# Nanobody substitutions against a GerMN domain-containing protein

The target is a GerMN domain-containing protein from *Planosporangium*.

Target sequence: MPPDPSAREITPPAGPYQAVVSSAPTAAVPGAMSEKLYLVRGDKLVAVSRQMRVQPSVNDLVRELLAGPTASERDAGLTSALAGANVISGVHLASGAALVEIGSGLQGAGRNDEVLAFAQVVCTLANRPDVNGVAFTRDGHRIGIPRADGSLTQGPLAVADYASLIEDP

Starting nanobody, numbered sequentially along the chain: QVQLVESGGGLVQAGGSLRLSCTASGRTSSIRSLAWFRQAPGKEREFLATVYISDGVTYYMDSVKGRFTISRDKGKNTVYLQMDSLKPEDTAVYYCTAVDYVRGGYMYWGQGTQVTVSS

Predicted starting complex, target first:
Amino acid sequence: MPPDPSAREITPPAGPYQAVVSSAPTAAVPGAMSEKLYLVRGDKLVAVSRQMRVQPSVNDLVRELLAGPTASERDAGLTSALAGANVISGVHLASGAALVEIGSGLQGAGRNDEVLAFAQVVCTLANRPDVNGVAFTRDGHRIGIPRADGSLTQGPLAVADYASLIEDP
Amino acid sequence: QVQLVESGGGLVQAGGSLRLSCTASGRTSSIRSLAWFRQAPGKEREFLATVYISDGVTYYMDSVKGRFTISRDKGKNTVYLQMDSLKPEDTAVYYCTAVDYVRGGYMYWGQGTQVTVSS
């Protein structure tokens, strides 16, 4: 029987999210940080760069990811499998694990879109040096997450679990 | 809320076959997929195969692909694992799981059924 995890952070703080808005990935502005997000094109993950605060939190990255592609990214064919802001209701970092609470948003998604949605989150968060793994919960319980190979896990996920979906960096 | 009962385990010689079944009962209308896992002594529980309720699509671990077949009875909440060409390394406790849409992928687990493959 898998253990039932009991600890979680329910609501992230209201983000001090102050992105320097750019309609496309650009060369880094002097004194600003660029962070990778993973979006979708042709059933693959594609990294894009966004200008963000120096050292954005896991909450900042999730908010940016849920905002979806910019107009120019959409013109380049990029989409997101994450539907609306209610897909993720909270996230916090504890001892190198990003604990992501799922809201109501993935119900009814096609199987491929579900894999891509989790892959976007895992690859975006686990690309951070301070994140050793990403785990998902619903109402405080670990949930069954599909990997790229179709296997299911309740354990922490890493970029390696979705590497076959990543377009050649 | 969802109860899972496995059956069909037992002792079989290498090269033989077994068919496991698992029946889900209770509040089953929100089940997204049914799956089989196994756990050999001293090892972590490992995923074997899954079937999605909505479209019947299946996935298998490479180590069992071609030997194991997951299927379901469309008229019942019963899932099967046909295991052919069994090897001693297939010896394990086999668990049925059900993954719930309403609870964001929450997994219900059965109690397990023992499969022992003698050489």

All structures and binding effects here are computed, so experiments might show something different.

## The charged and polar contacts

The first step makes Val57Lys+Arg103Glu+Tyr106Glu in the binder. Val57 rests against target Arg111, Arg103 grazes target Arg138, and Tyr106 lies on target His141. Put simply, the variant is predicted to stick less tightly. No reliable pose emerges. Lysine may repel Arg111, but its effect cannot be separated from those of the glutamates.

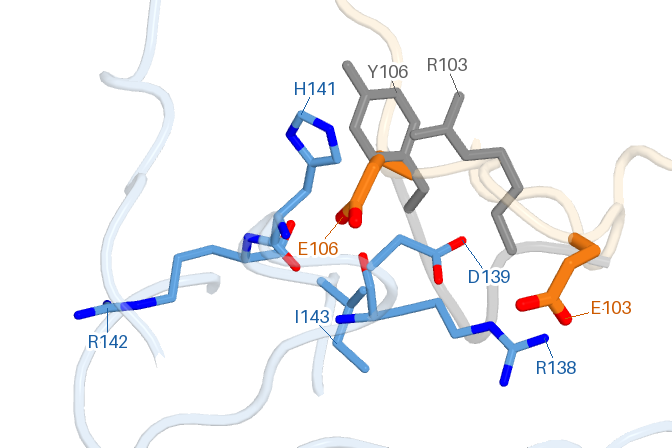
Arg103Glu+Tyr106Glu is overlaid on the parent pose near target Arg138 and His141, with old side chains gray, new ones orange and target residues blue. Throughout, dashed lines are the polar contacts of just the one model drawn; the text follows the consensus of the predictions, so the two can differ.

Asp55Gln replaces the binder aspartate that forms a salt bridge with target Arg111. According to the model, this likely diminishes binding. The variant's placement is uncertain, but a neutral amide presumably cannot replace the attraction between opposite charges.

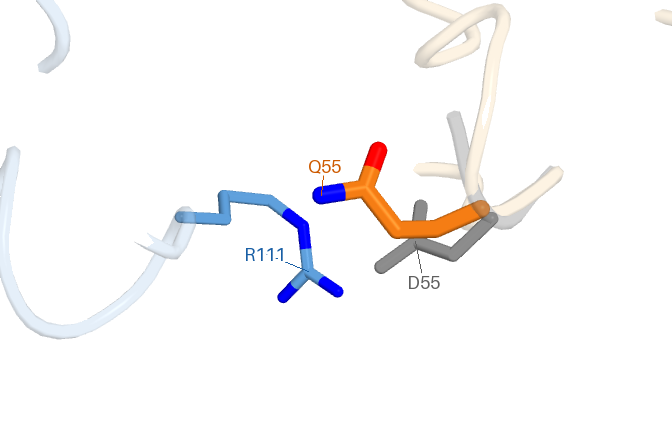
Asp55Gln is overlaid on the parent pose beside target Arg111.

Arg103Ser+Met107Gln alters CDR3, where Arg103 skims target Arg138 and Met107 lies against target Gly144 and Gln154. Relative to the parent sequence, the pair weakens the predicted association. New contacts cannot be assigned, although polar glutamine may suit the methionine's resting place poorly.

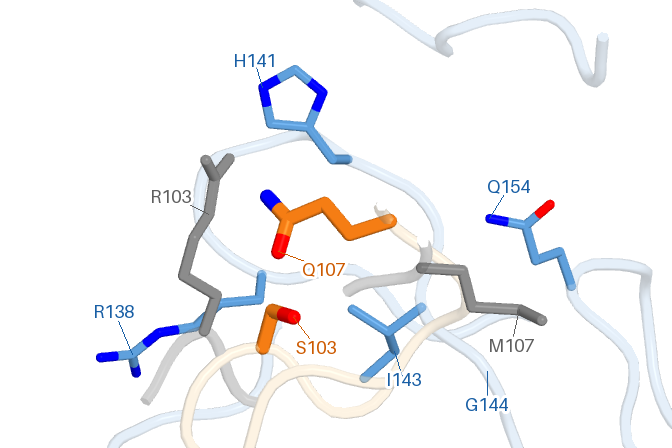
Arg103Ser+Met107Gln is overlaid on the parent pose near target Arg138, Gly144 and Gln154.

Next comes Tyr59His+Gly105Arg. Binder Tyr59 hydrogen-bonds to target Arg111 and touches Gly150, while binder Gly105 shares a backbone hydrogen bond with target Gly144. This binder is a weaker predicted hit than its parent. It has no dependable pose, and either the smaller ring or the loss of glycine's flexibility could be responsible.

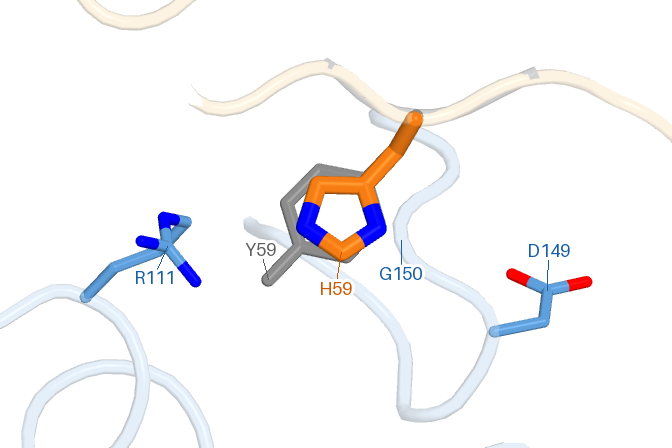
Tyr59His is overlaid on the parent pose near target Arg111, Asp149 and Gly150.

Arg32Tyr+Tyr59Thr replaces the same tyrosine together with binder Arg32, which forms a salt bridge with target Glu114 and a hydrogen bond to the Gly144 backbone. In short, the binder is expected to hold less tightly. The model cannot place it with confidence. Losing the charge, the ring at position 59, or both may explain the decline.

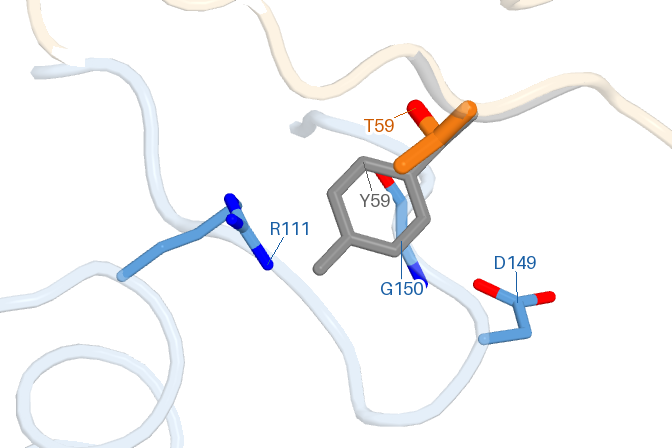
Tyr59Thr is overlaid on the parent pose near target Arg111, Asp149 and Gly150.

Asp55Trp puts a large aromatic group in place of the acid paired with target Arg111. The model indicates that binding likely falls, and it offers no trustworthy pose. Glutamine and tryptophan differ greatly in shape, so the missing negative charge is the simplest shared explanation.

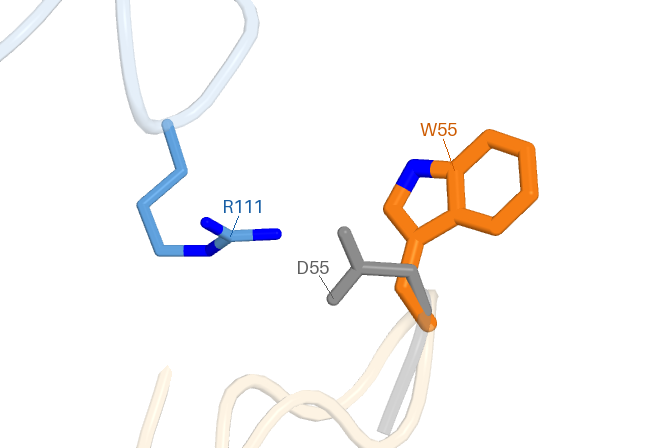
Asp55Trp is overlaid on the parent pose beside target Arg111.

Arg32Tyr+Gly104Glu changes the binder's partner for target Glu114 and a CDR3 glycine that brushes target Arg138 and Ile143. Compared with the parent sequence, the computed association is weaker. The geometry is unresolved, and either the removed positive charge or the added acid could contribute.

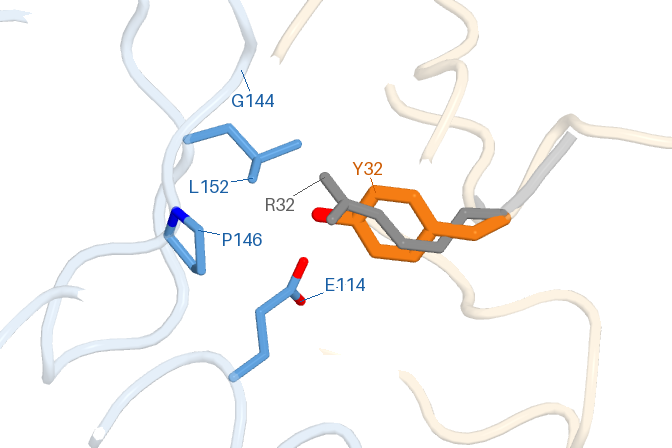
Arg32Tyr is overlaid on the parent pose near target Glu114, Gly144, Pro146 and Leu152.

Arg32Tyr alone isolates the residue that bonds to target Glu114 and Gly144. The result is a weaker predicted hit, so the starting nanobody remains the parent sequence. Although no firm pose is available, the likely cause is that tyrosine cannot form a salt bridge with Glu114.

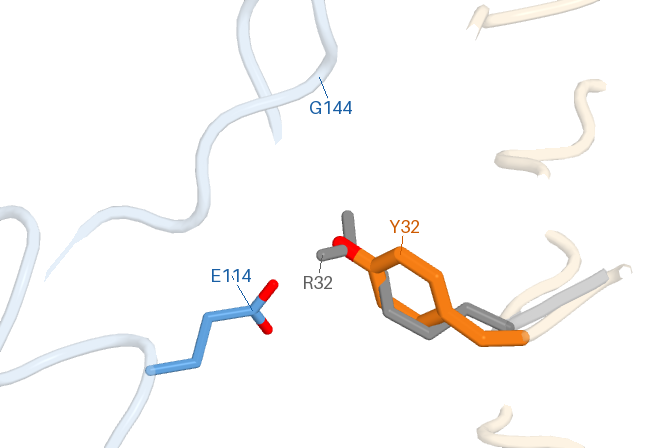
Arg32Tyr is overlaid on the parent pose near target Glu114 and Gly144.

## The surface around target Arg111 and Leu152

In Ser30Asp+Val57Tyr, binder Ser30 has no steady target contact, whereas Val57 touches target Arg111. Put simply, the pair is predicted to make the binder stick more tightly, and both substitutions are carried forward. Asp30 finds no lasting partner, and Tyr57 lies against Arg111. Binder Tyr59 moves its hydrogen bond from Arg111 to target Asp149, while Arg32 loses its bond to target Gly144. An aromatic face suits arginine's flat, charged group, making Tyr57 a plausible but unproven source of the gain.

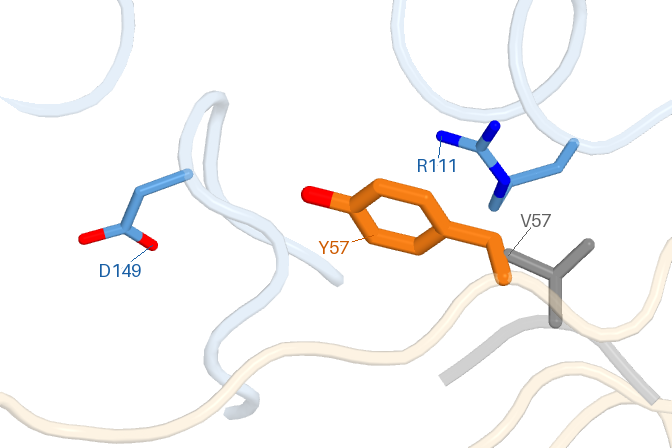
Val57Tyr is shown with target Arg111 and Asp149.

Ser33Tyr+Ile53Leu+Val102Ser spans all three binding loops. Ser33 grazes target Leu152, Ile53 has no stable contact, and Val102 skims target Gln107. By the model's account, binding is likely much enhanced, and this variant becomes the parent sequence. Tyr33 rests on Leu152 and hydrogen-bonds to the target Gly144 backbone, Leu53 remains unengaged, and the Ser102 backbone bonds to target Gln107 and Arg138.

Elsewhere, binder Asp30 gains a backbone bond to Gln107, binder Tyr101 reaches target Ile102 and Arg138, and Arg32 loses its close packing against target Glu114. Better coverage of Leu152 and a resettled CDR3 may both help, but no single substitution can be credited.

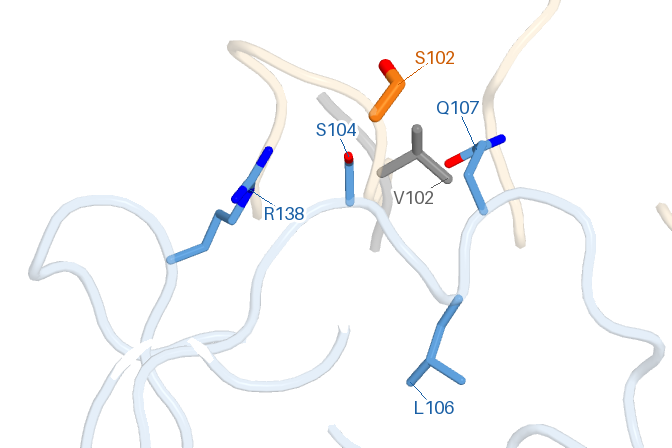
Val102Ser is shown with target Ser104, Leu106, Gln107 and Arg138.

Tyr33Ile exchanges the newly added ring, which touches target Leu152 and bonds to Gly144, for a branched aliphatic group. Relative to the parent sequence, it strengthens the modelled association and is retained. Ile33 keeps the Leu152 contact without the hydrogen bond. Binder Phe37 also settles against Leu152, Thr50 bonds to the target Gly150 backbone, and the Arg103 backbone bonds to target Arg138, while the contacts just gained by Asp30 and Tyr101 lapse. Hydrophobic fit therefore seems to matter more here than the hydroxyl.

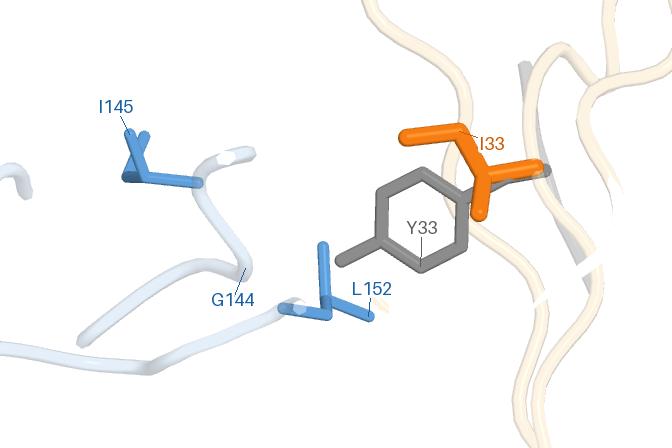
Tyr33Ile is shown with target Gly144, Ile145 and Leu152.

Leu53Trp+Tyr57Ser+Tyr106Ile follows. Binder Leu53 has no regular partner, Tyr57 lies on target Arg111 and bonds to the Asp149 backbone, and Tyr106 lies on target Arg138 and bonds to Asp139. This binder is a far weaker predicted hit. Trp53 makes no steady contact, Ser57 hydrogen-bonds to Arg111, and Ile106 only brushes target Arg138 and Ile143. Binder Tyr52 also loses its hold on target Pro146 and Gly150, suggesting that disrupted aromatic packing in CDR2 contributes to the loss.

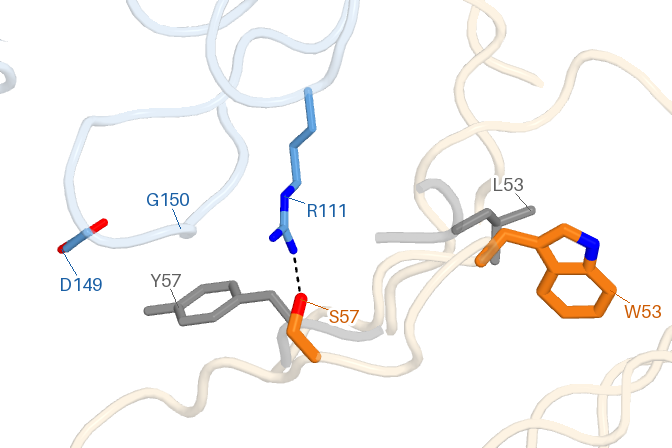
Leu53Trp+Tyr57Ser is shown with target Arg111, Asp149 and Gly150.

Tyr52Asn shortens a binder residue that nestles against target Arg111, Pro146 and Gly150 and hydrogen-bonds to the Gly150 backbone. Simply stated, the binder is predicted to stick far less tightly. No convincing pose remains. Asparagine can form hydrogen bonds, but probably lacks the reach and broad surface this site requires.

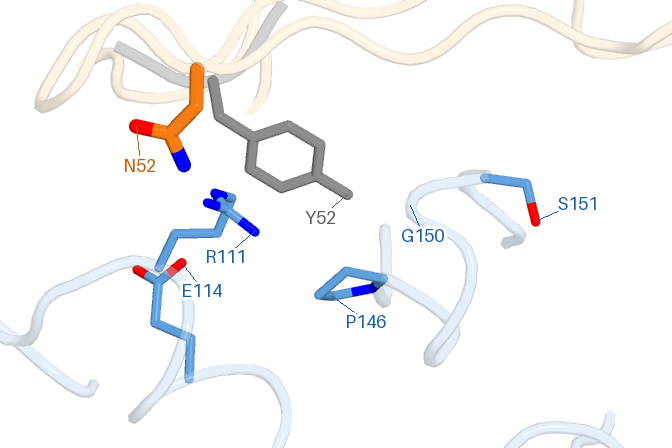
Tyr52Asn is shown with target Arg111, Pro146 and Gly150.

## CDR3 beside target Arg138 and Ile143

Gly104Lys+Tyr106Ser changes a binder glycine that lightly touches target residues 102 to 105, Arg138 and Ile143, together with the tyrosine that engages target Arg138 and Asp139. The model suggests that the pair likely enhances binding, and both substitutions enter the parent sequence. Lys104 merely grazes Arg138, and Ser106 skims Arg138 and Ile143. However, the backbones of binder Ser102 and Gly105 now bond to Arg138, and binder Val99 meets Ile143, although Thr50 loses its bond to target Gly150. The new side chains' own contacts explain little, so the benefit may come from how the loop settles.

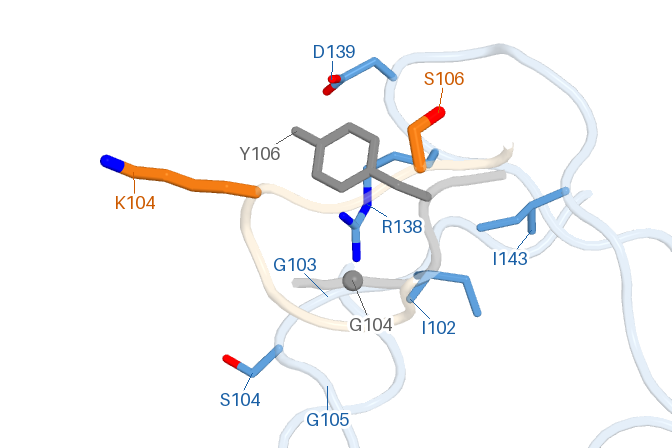
Gly104Lys+Tyr106Ser is shown with target Arg138, Asp139 and Ile143.

In Tyr59Lys+Tyr101Ile+Met107Val, binder Tyr59 bonds to target Asp149 and covers Gly150 and Ser151. Tyr101 sits against target Phe118 and Ile143 and bonds to the backbones of target Gly105 and Gly144, while Met107 touches target Ile143, Gly144 and Gln154. Against the parent sequence, the predicted association is greatly weakened. The complex cannot be modelled reliably. Removing both rings and shortening the methionine probably sacrifices packing and hydrogen bonds, though each substitution's share is unknown.

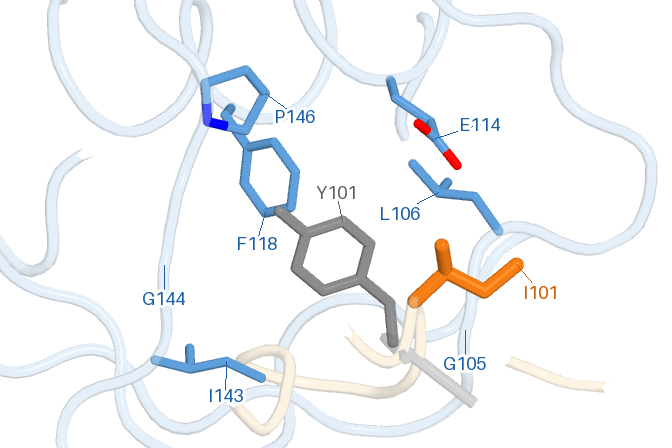
Tyr101Ile is overlaid on the parent pose near target Phe118, Ile143 and Gly144.

## The interface as a whole

The best design carries Ser30Asp+Ser33Ile+Ile53Leu+Val57Tyr+Val102Ser+Gly104Lys+Tyr106Ser. It is predicted to bind far better than the starting nanobody, with a confidently modelled interface.

Final sequence: QVQLVESGGGLVQAGGSLRLSCTASGRTSDIRILAWFRQAPGKEREFLATVYLSDGYTYYMDSVKGRFTISRDKGKNTVYLQMDSLKPEDTAVYYCTAVDYSRKGSMYWGQGTQVTVSS

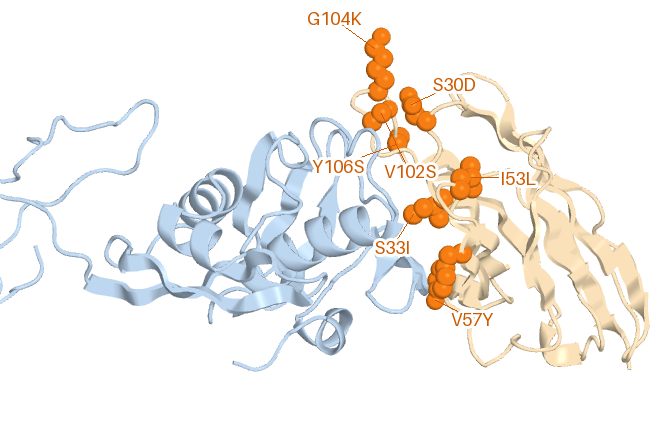
The final complex shows the target in pale blue and the binder in pale orange, with side chains that differ from the start as orange spheres.

The predictions favor a binder with complementary charges, Arg32 facing target Glu114 and Asp55 facing target Arg111. They favor tyrosines at binder positions 52, 57 and 59, which offer both broad faces and hydrogen bonds to the patch formed by target Arg111, Pro146, Asp149 and Gly150. Target Leu152 appears best served by a branched hydrophobic residue at position 33, alongside framework Phe37 and Phe47. Single substitutions support the choices at positions 32, 33, 52 and 55, whereas the rest are inferred from combined changes and contacts.

In CDR3, the favored arrangement keeps aromatic Tyr101 against target Phe118, gathers it with hydrophobic Val99 and Met107 around target Ile143, and presents the loop's backbone to target Arg138, with no need for a ring at position 106. The predictions argue against neutralizing either salt bridge or shrinking Tyr52 and, less certainly, against replacing Met107 or the rings at positions 57, 59 and 101.